Changing a nanobody against a Digitaria exilis helical protein

The target is a bifunctional inhibitor/plant lipid transfer protein/seed storage helical domain-containing protein from Digitaria exilis, or possibly one domain of it.

Target sequence: MLVLAVGVSVQVTGVKNIGCRNSEKQRILHDCARLLRHDDLPIIVGRDSLCCCAVRAVPHKNMTCIAGLLTDAEKKLHSADKIQRLEPLC

Starting nanobody sequence: QVQLVESGGGSVQAGGSLRLSCAASGNISSGLSAGWFRQAPGKEREGVAALRNRDRKTYYADSVKGRFTVSLDNAKNTVYLQMNSLKPEDTALYYCAALEVVRSRSSVYFISSGYWGQGTQVTVSA

The site centres on target residues 40 to 50, a short strand with flanking loops, and includes helical residues such as Arg85 and Leu89. The nanobody pairs its CDR3 backbone with that strand, while CDR2 and the framework add contacts alongside. Numbering is sequential along each chain and follows no antibody scheme.

All structures and binding changes described here are computational predictions, not experimental observations. Each variant is built from, and compared with, the working design, meaning the best so far.

Variant 1. Ser113→Arg, in CDR3, is predicted to be tolerated, with essentially the same rank. The serine only grazes target Arg47, and arginine places a second positive charge near it. Any repulsion appears to cost little, but nothing is gained, so serine stays.

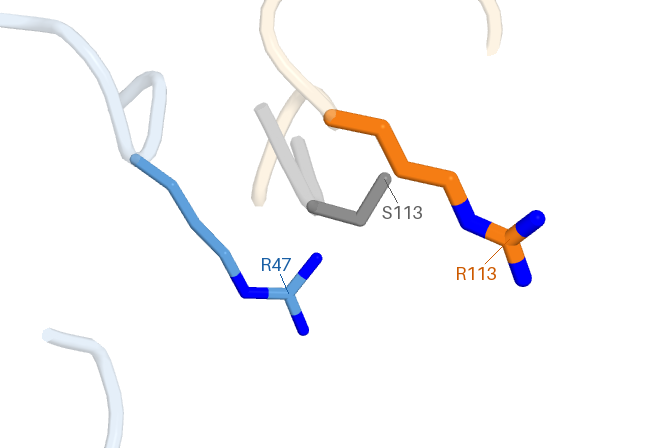
Ser113→Arg near target Arg47, with the old side chain gray, the new one orange and target residues blue. The close-ups each come from a single predicted structure, whose polar contacts are dashed; the description keeps to bonds found in a majority of the models.

Variant 2. Tyr109→Leu with Ser112→Pro, both in CDR3, ranks worse. Tyr109 lies against target Ile43, Arg85 and Leu89, while Ser112 forms backbone hydrogen bonds with target Val45 and Arg47. The variant cannot be placed reliably. Leucine lacks the flat ring and proline lacks a backbone NH to donate, so either could be responsible. Neither is kept.

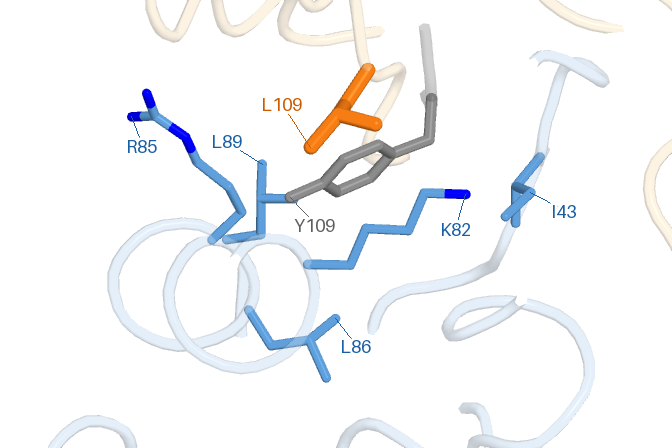
Tyr109→Leu, overlaid on the earlier pose, with target Ile43, Lys82, Arg85, Leu86 and Leu89.

Variant 3. Ser112→Gly alone is predicted to be damaging and is dropped. Glycine could in principle keep serine's backbone bonds to target Val45 and Arg47, yet no dependable binding arrangement emerges. Its extra flexibility may loosen a segment that must stay extended to pair with the target.

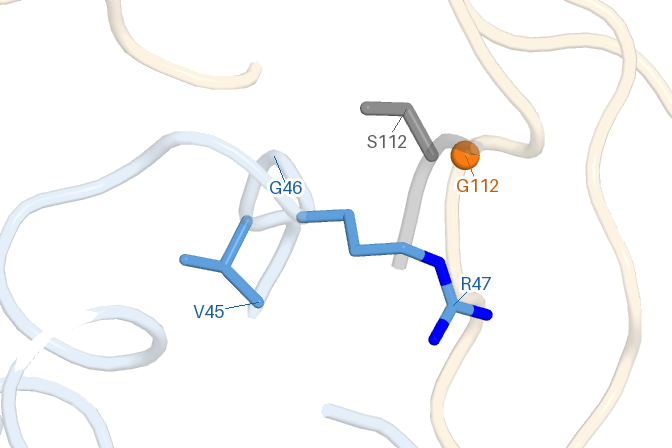
Ser112→Gly, overlaid on the earlier pose, beside target Val45, Gly46 and Arg47.

Variant 4. Leu32→Tyr in CDR1 with Ile111→Ala in CDR3 ranks better and becomes the working design. Neither residue at 32 makes lasting contact with the target. Alanine at 111 gives up isoleucine's contact with target Val45 but keeps Arg47 and Leu89, and binder Val102 now reaches target Pro88. A smaller side chain may let CDR3 settle differently, though the two changes cannot be credited separately.

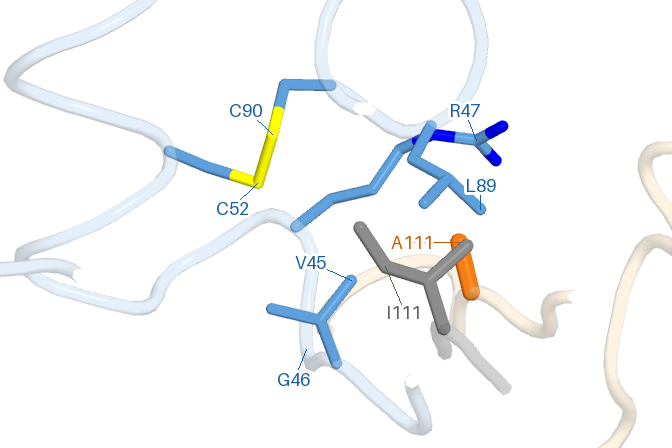
Ile111→Ala among target Val45, Gly46, Arg47, Cys52, Leu89 and Cys90.

Variant 5. Tyr59→Gln in CDR2 with Ser104→Leu in CDR3 ranks far worse and is discarded. Tyr59 rests on target Pro42, whereas Ser104 now only brushes target Arg85. The new placement is uncertain. Aromatic rings stack well on proline, so losing the tyrosine is a plausible cause, but the bulkier leucine may contribute.

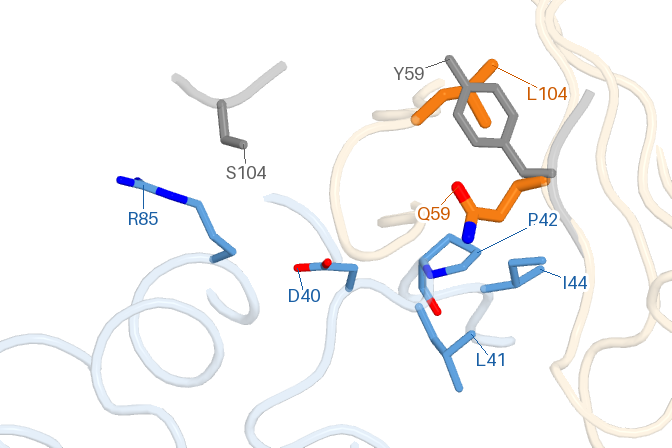
Tyr59→Gln and Ser104→Leu, overlaid on the earlier pose, with target Asp40, Leu41, Pro42, Ile44 and Arg85.

Variant 6. Ser113→Thr leaves the rank about unchanged. Serine's faint contact with target Arg47 disappears, and threonine finds no lasting partner. A salt bridge appears elsewhere, between binder Glu46 and target Arg34, without a net predicted benefit. Serine is retained.

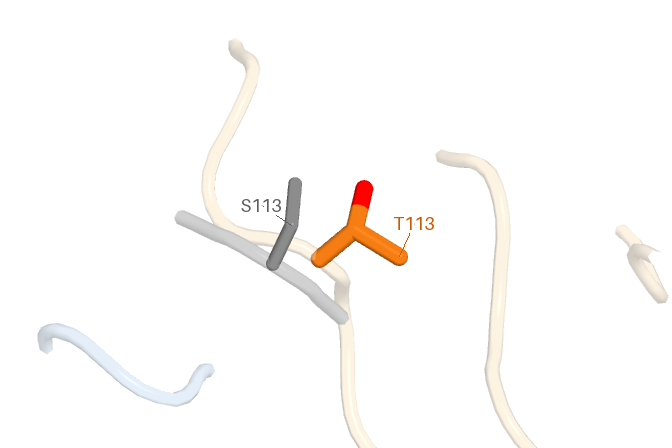
Ser113→Thr, with no target residue near enough to be drawn.

Variant 7. Tyr59→Asp with Ser113→Phe is predicted to be severely damaging, and the working design stands. Aspartate puts a short, charged group where a ring covered target Pro42, while phenylalanine adds bulk near target Arg47. The complex is no longer modelled convincingly. Position 113 has accepted other changes, so suspicion falls on 59, although phenylalanine is untested alone.

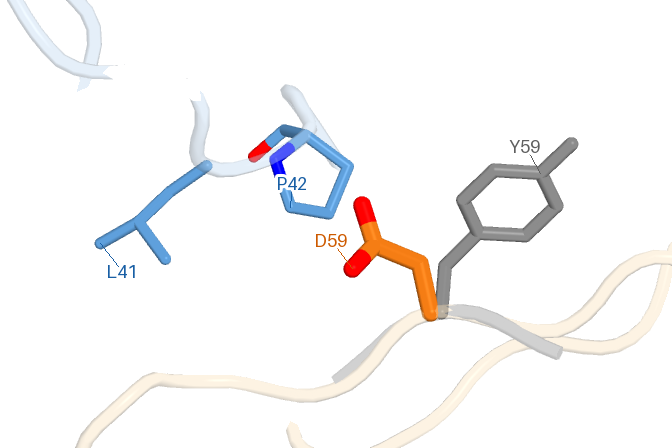
Tyr59→Asp, overlaid on the earlier pose, near target Leu41 and Pro42.

Variant 8. Ser107→Met with Ser112→Ala, both in CDR3, is predicted to be advantageous, and both are carried forward. Ser107 has no persistent contact in the working design, whereas the longer, nonpolar methionine just reaches target Leu41. Ala112 preserves the backbone bonds to target Val45 and Arg47, so the serine hydroxyl appears dispensable. These small differences do not reveal which change helps.

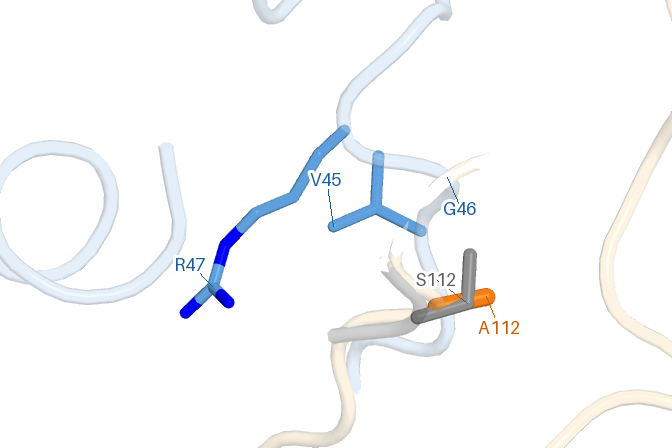
Ser112→Ala beside target Val45, Gly46 and Arg47.

Variant 9. Tyr59→Asn alone ranks far worse and is rejected. With a small amide replacing the ring on target Pro42, the nanobody has no well-defined position on the target. This isolates position 59 and suggests that losing its stacking surface could also account for variants 5 and 7.

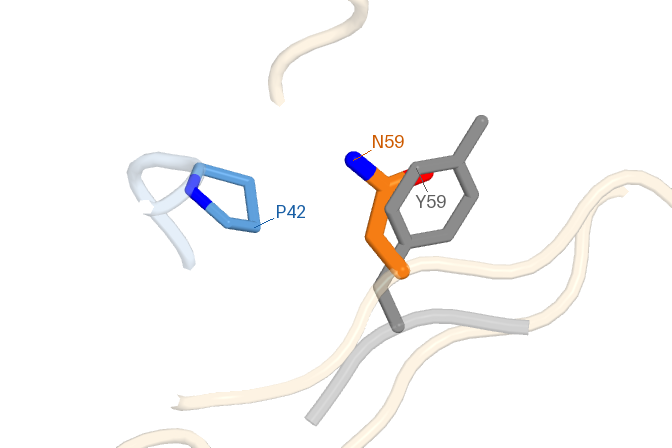
Tyr59→Asn next to target Pro42.

Variant 10. Ser106→Asn with Val108→Pro, both in CDR3, ranks far better and becomes the working design. Position 106 makes no consistent target contact before or after, and proline, like valine, only skims target Pro42 and Ile43. Binder Met107, however, now settles against target Pro42. The changed residues' own contacts do not explain the gain. Proline may stiffen the loop in a useful shape, and asparagine may favor a turn.

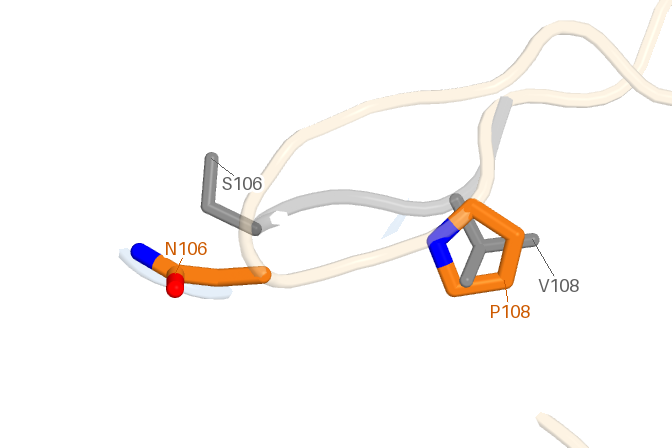
Val108→Pro and Ser106→Asn, with no target residue within drawing distance.

Variant 11. Phe110→Ile, in CDR3, is predicted to be highly damaging, so phenylalanine stays. Its side chain lies on target Ile44 while its backbone bonds to target Ile43 and Val45. Isoleucine yields no trustworthy pose. Hydrophobicity alone seems insufficient here, as a shorter, branched side chain probably cannot replace the broad ring.

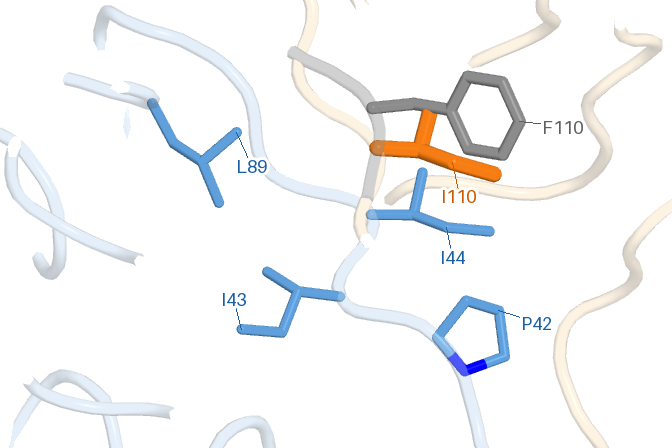
Phe110→Ile with target Pro42, Ile43, Ile44 and Leu89.

Variant 12. Tyr109→His is predicted to be strongly advantageous and is adopted. Histidine keeps tyrosine's contacts with target Ile43, Arg85 and Leu89, adds Pro42, and hydrogen-bonds to the Ile43 backbone. Binder Phe110 also gains target Pro42, while binder Ala50 loses target Ile44. The smaller ring probably fits more closely, with a nitrogen placed for bonding that tyrosine cannot offer.

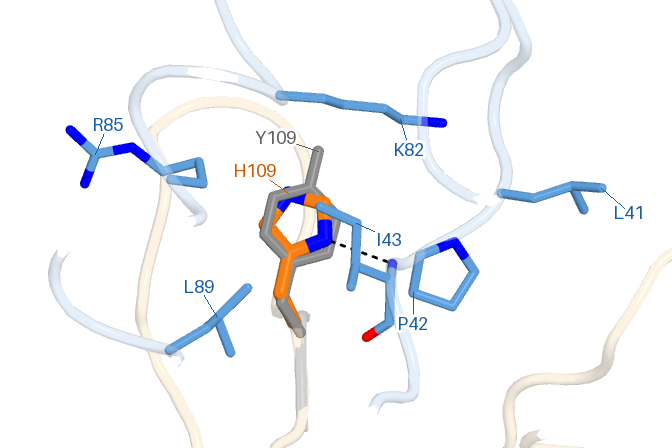
Tyr109→His among target Leu41, Pro42, Ile43, Lys82, Arg85 and Leu89.

Variant 13. Tyr59→Glu with Ala112→Gln ranks far worse, and neither is kept. Glutamate removes the ring from target Pro42, and glutamine lengthens the side chain where the backbone pairs with target Val45 and Arg47. The binding geometry becomes uncertain. Losing tyrosine may be enough, so little is learned about glutamine.

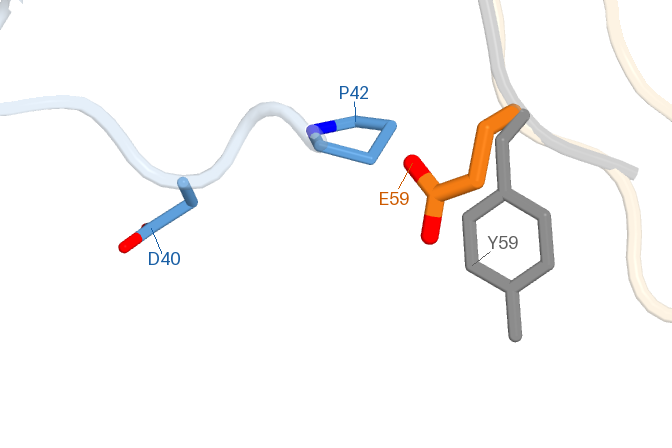
Tyr59→Glu, overlaid on the earlier pose, near target Asp40 and Pro42.

Variant 14. Tyr59→Arg with Val102→Trp, the latter in CDR3, is predicted to be very damaging and is set aside. Tyr59 covers target Pro42, and Val102 fits against target Pro88 and Leu89. No reliable complex results. Arginine may be a poor substitute for the ring, and tryptophan may crowd the helix, but their effects cannot be separated.

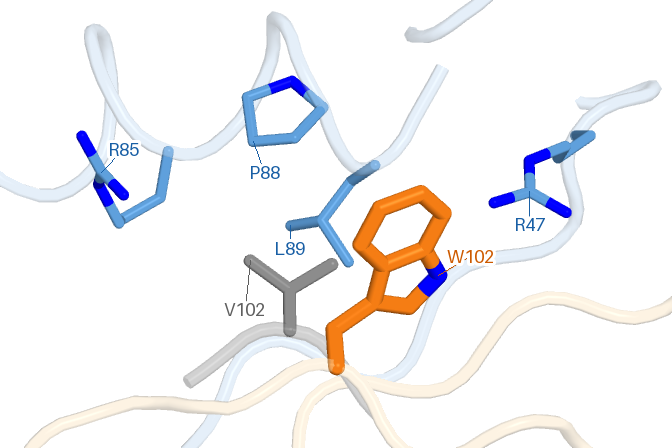
Val102→Trp, overlaid on the earlier pose, with target Arg47, Arg85, Pro88 and Leu89.

Variant 15. Tyr59→Gln with Ser104→Gly ranks far worse, leaving the working design unchanged. The ring on target Pro42 goes, as does the serine side chain that by now rests against target Arg85, and the pose is unresolved. Glutamine at 59 fares poorly with either a larger or a smaller residue at 104, which again suggests that the tyrosine matters.

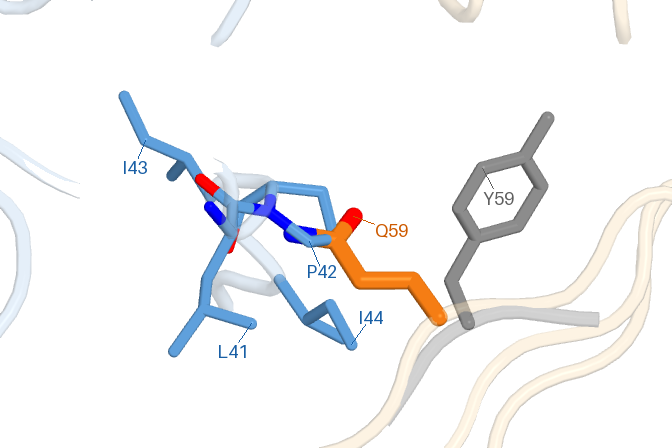
Tyr59→Gln, overlaid on the earlier pose, with target Leu41, Pro42, Ile43 and Ile44.

Variant 16. His109→Tyr with Ala111→Ile, restoring the starting residues at both positions, ranks far worse and is not retained. Tyrosine loses target Pro42 and the hydrogen bond to Ile43. Isoleucine adds target Val45 and Gly46, and binder Ala50 regains target Ile44. However, binder Met107 loses target Asp40 and Leu41, and binder Phe110 loses target Pro42. The larger pair may hold CDR3 away from that loop. The result agrees with variant 12 but does not isolate position 111.

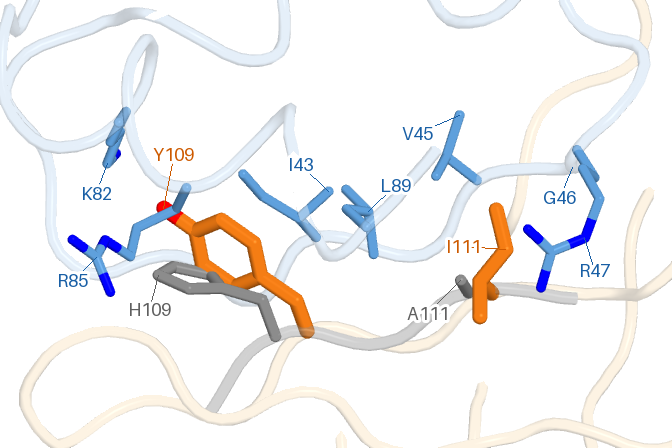
His109→Tyr and Ala111→Ile with target Ile43, Val45, Gly46, Arg47, Lys82, Arg85 and Leu89.

The best design overall is variant 12, which ranks far better than the start and has a confidently predicted interface. It carries Leu32→Tyr, Ser106→Asn, Ser107→Met, Val108→Pro, Tyr109→His, Ile111→Ala and Ser112→Ala.

Final sequence: QVQLVESGGGSVQAGGSLRLSCAASGNISSGYSAGWFRQAPGKEREGVAALRNRDRKTYYADSVKGRFTVSLDNAKNTVYLQMNSLKPEDTALYYCAALEVVRSRNMPHFAASGYWGQGTQVTVSA

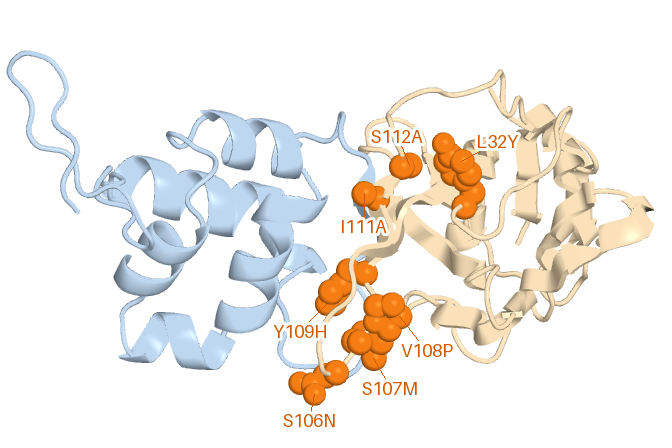
The final complex, with the target pale blue, the binder pale orange and side chains that differ from the start as orange spheres.

Against this target, the predictions favor a CDR3 whose backbone, at positions 110 and 112, pairs with target Ile43, Val45 and Arg47. The clearest side-chain preferences are for rings: Tyr59 on target Pro42, Phe110 over target Pro42 and Ile44, and the compact, hydrogen-bonding His109 between target Ile43 and the helix. Alanines at 111 and 112, and Asn106, Met107 and Pro108 in the loop, are also favored, though each arrived alongside another change, as did the noncontacting Tyr32.

Around this core, binder Phe37 covers target Ile44 and Val45, and binder Val102 meets target Pro88 and Leu89. Binder Glu100, Arg45 and Glu46 form salt bridges with target Arg47, Asp48 and Arg34, respectively, although their importance is untested. Position 113 accepts serine, threonine or arginine about equally. The predictions argue against small polar or charged replacements for Tyr59, isoleucine at 110, glycine and probably proline at 112, and a return to bulkier side chains at 109 and 111 together.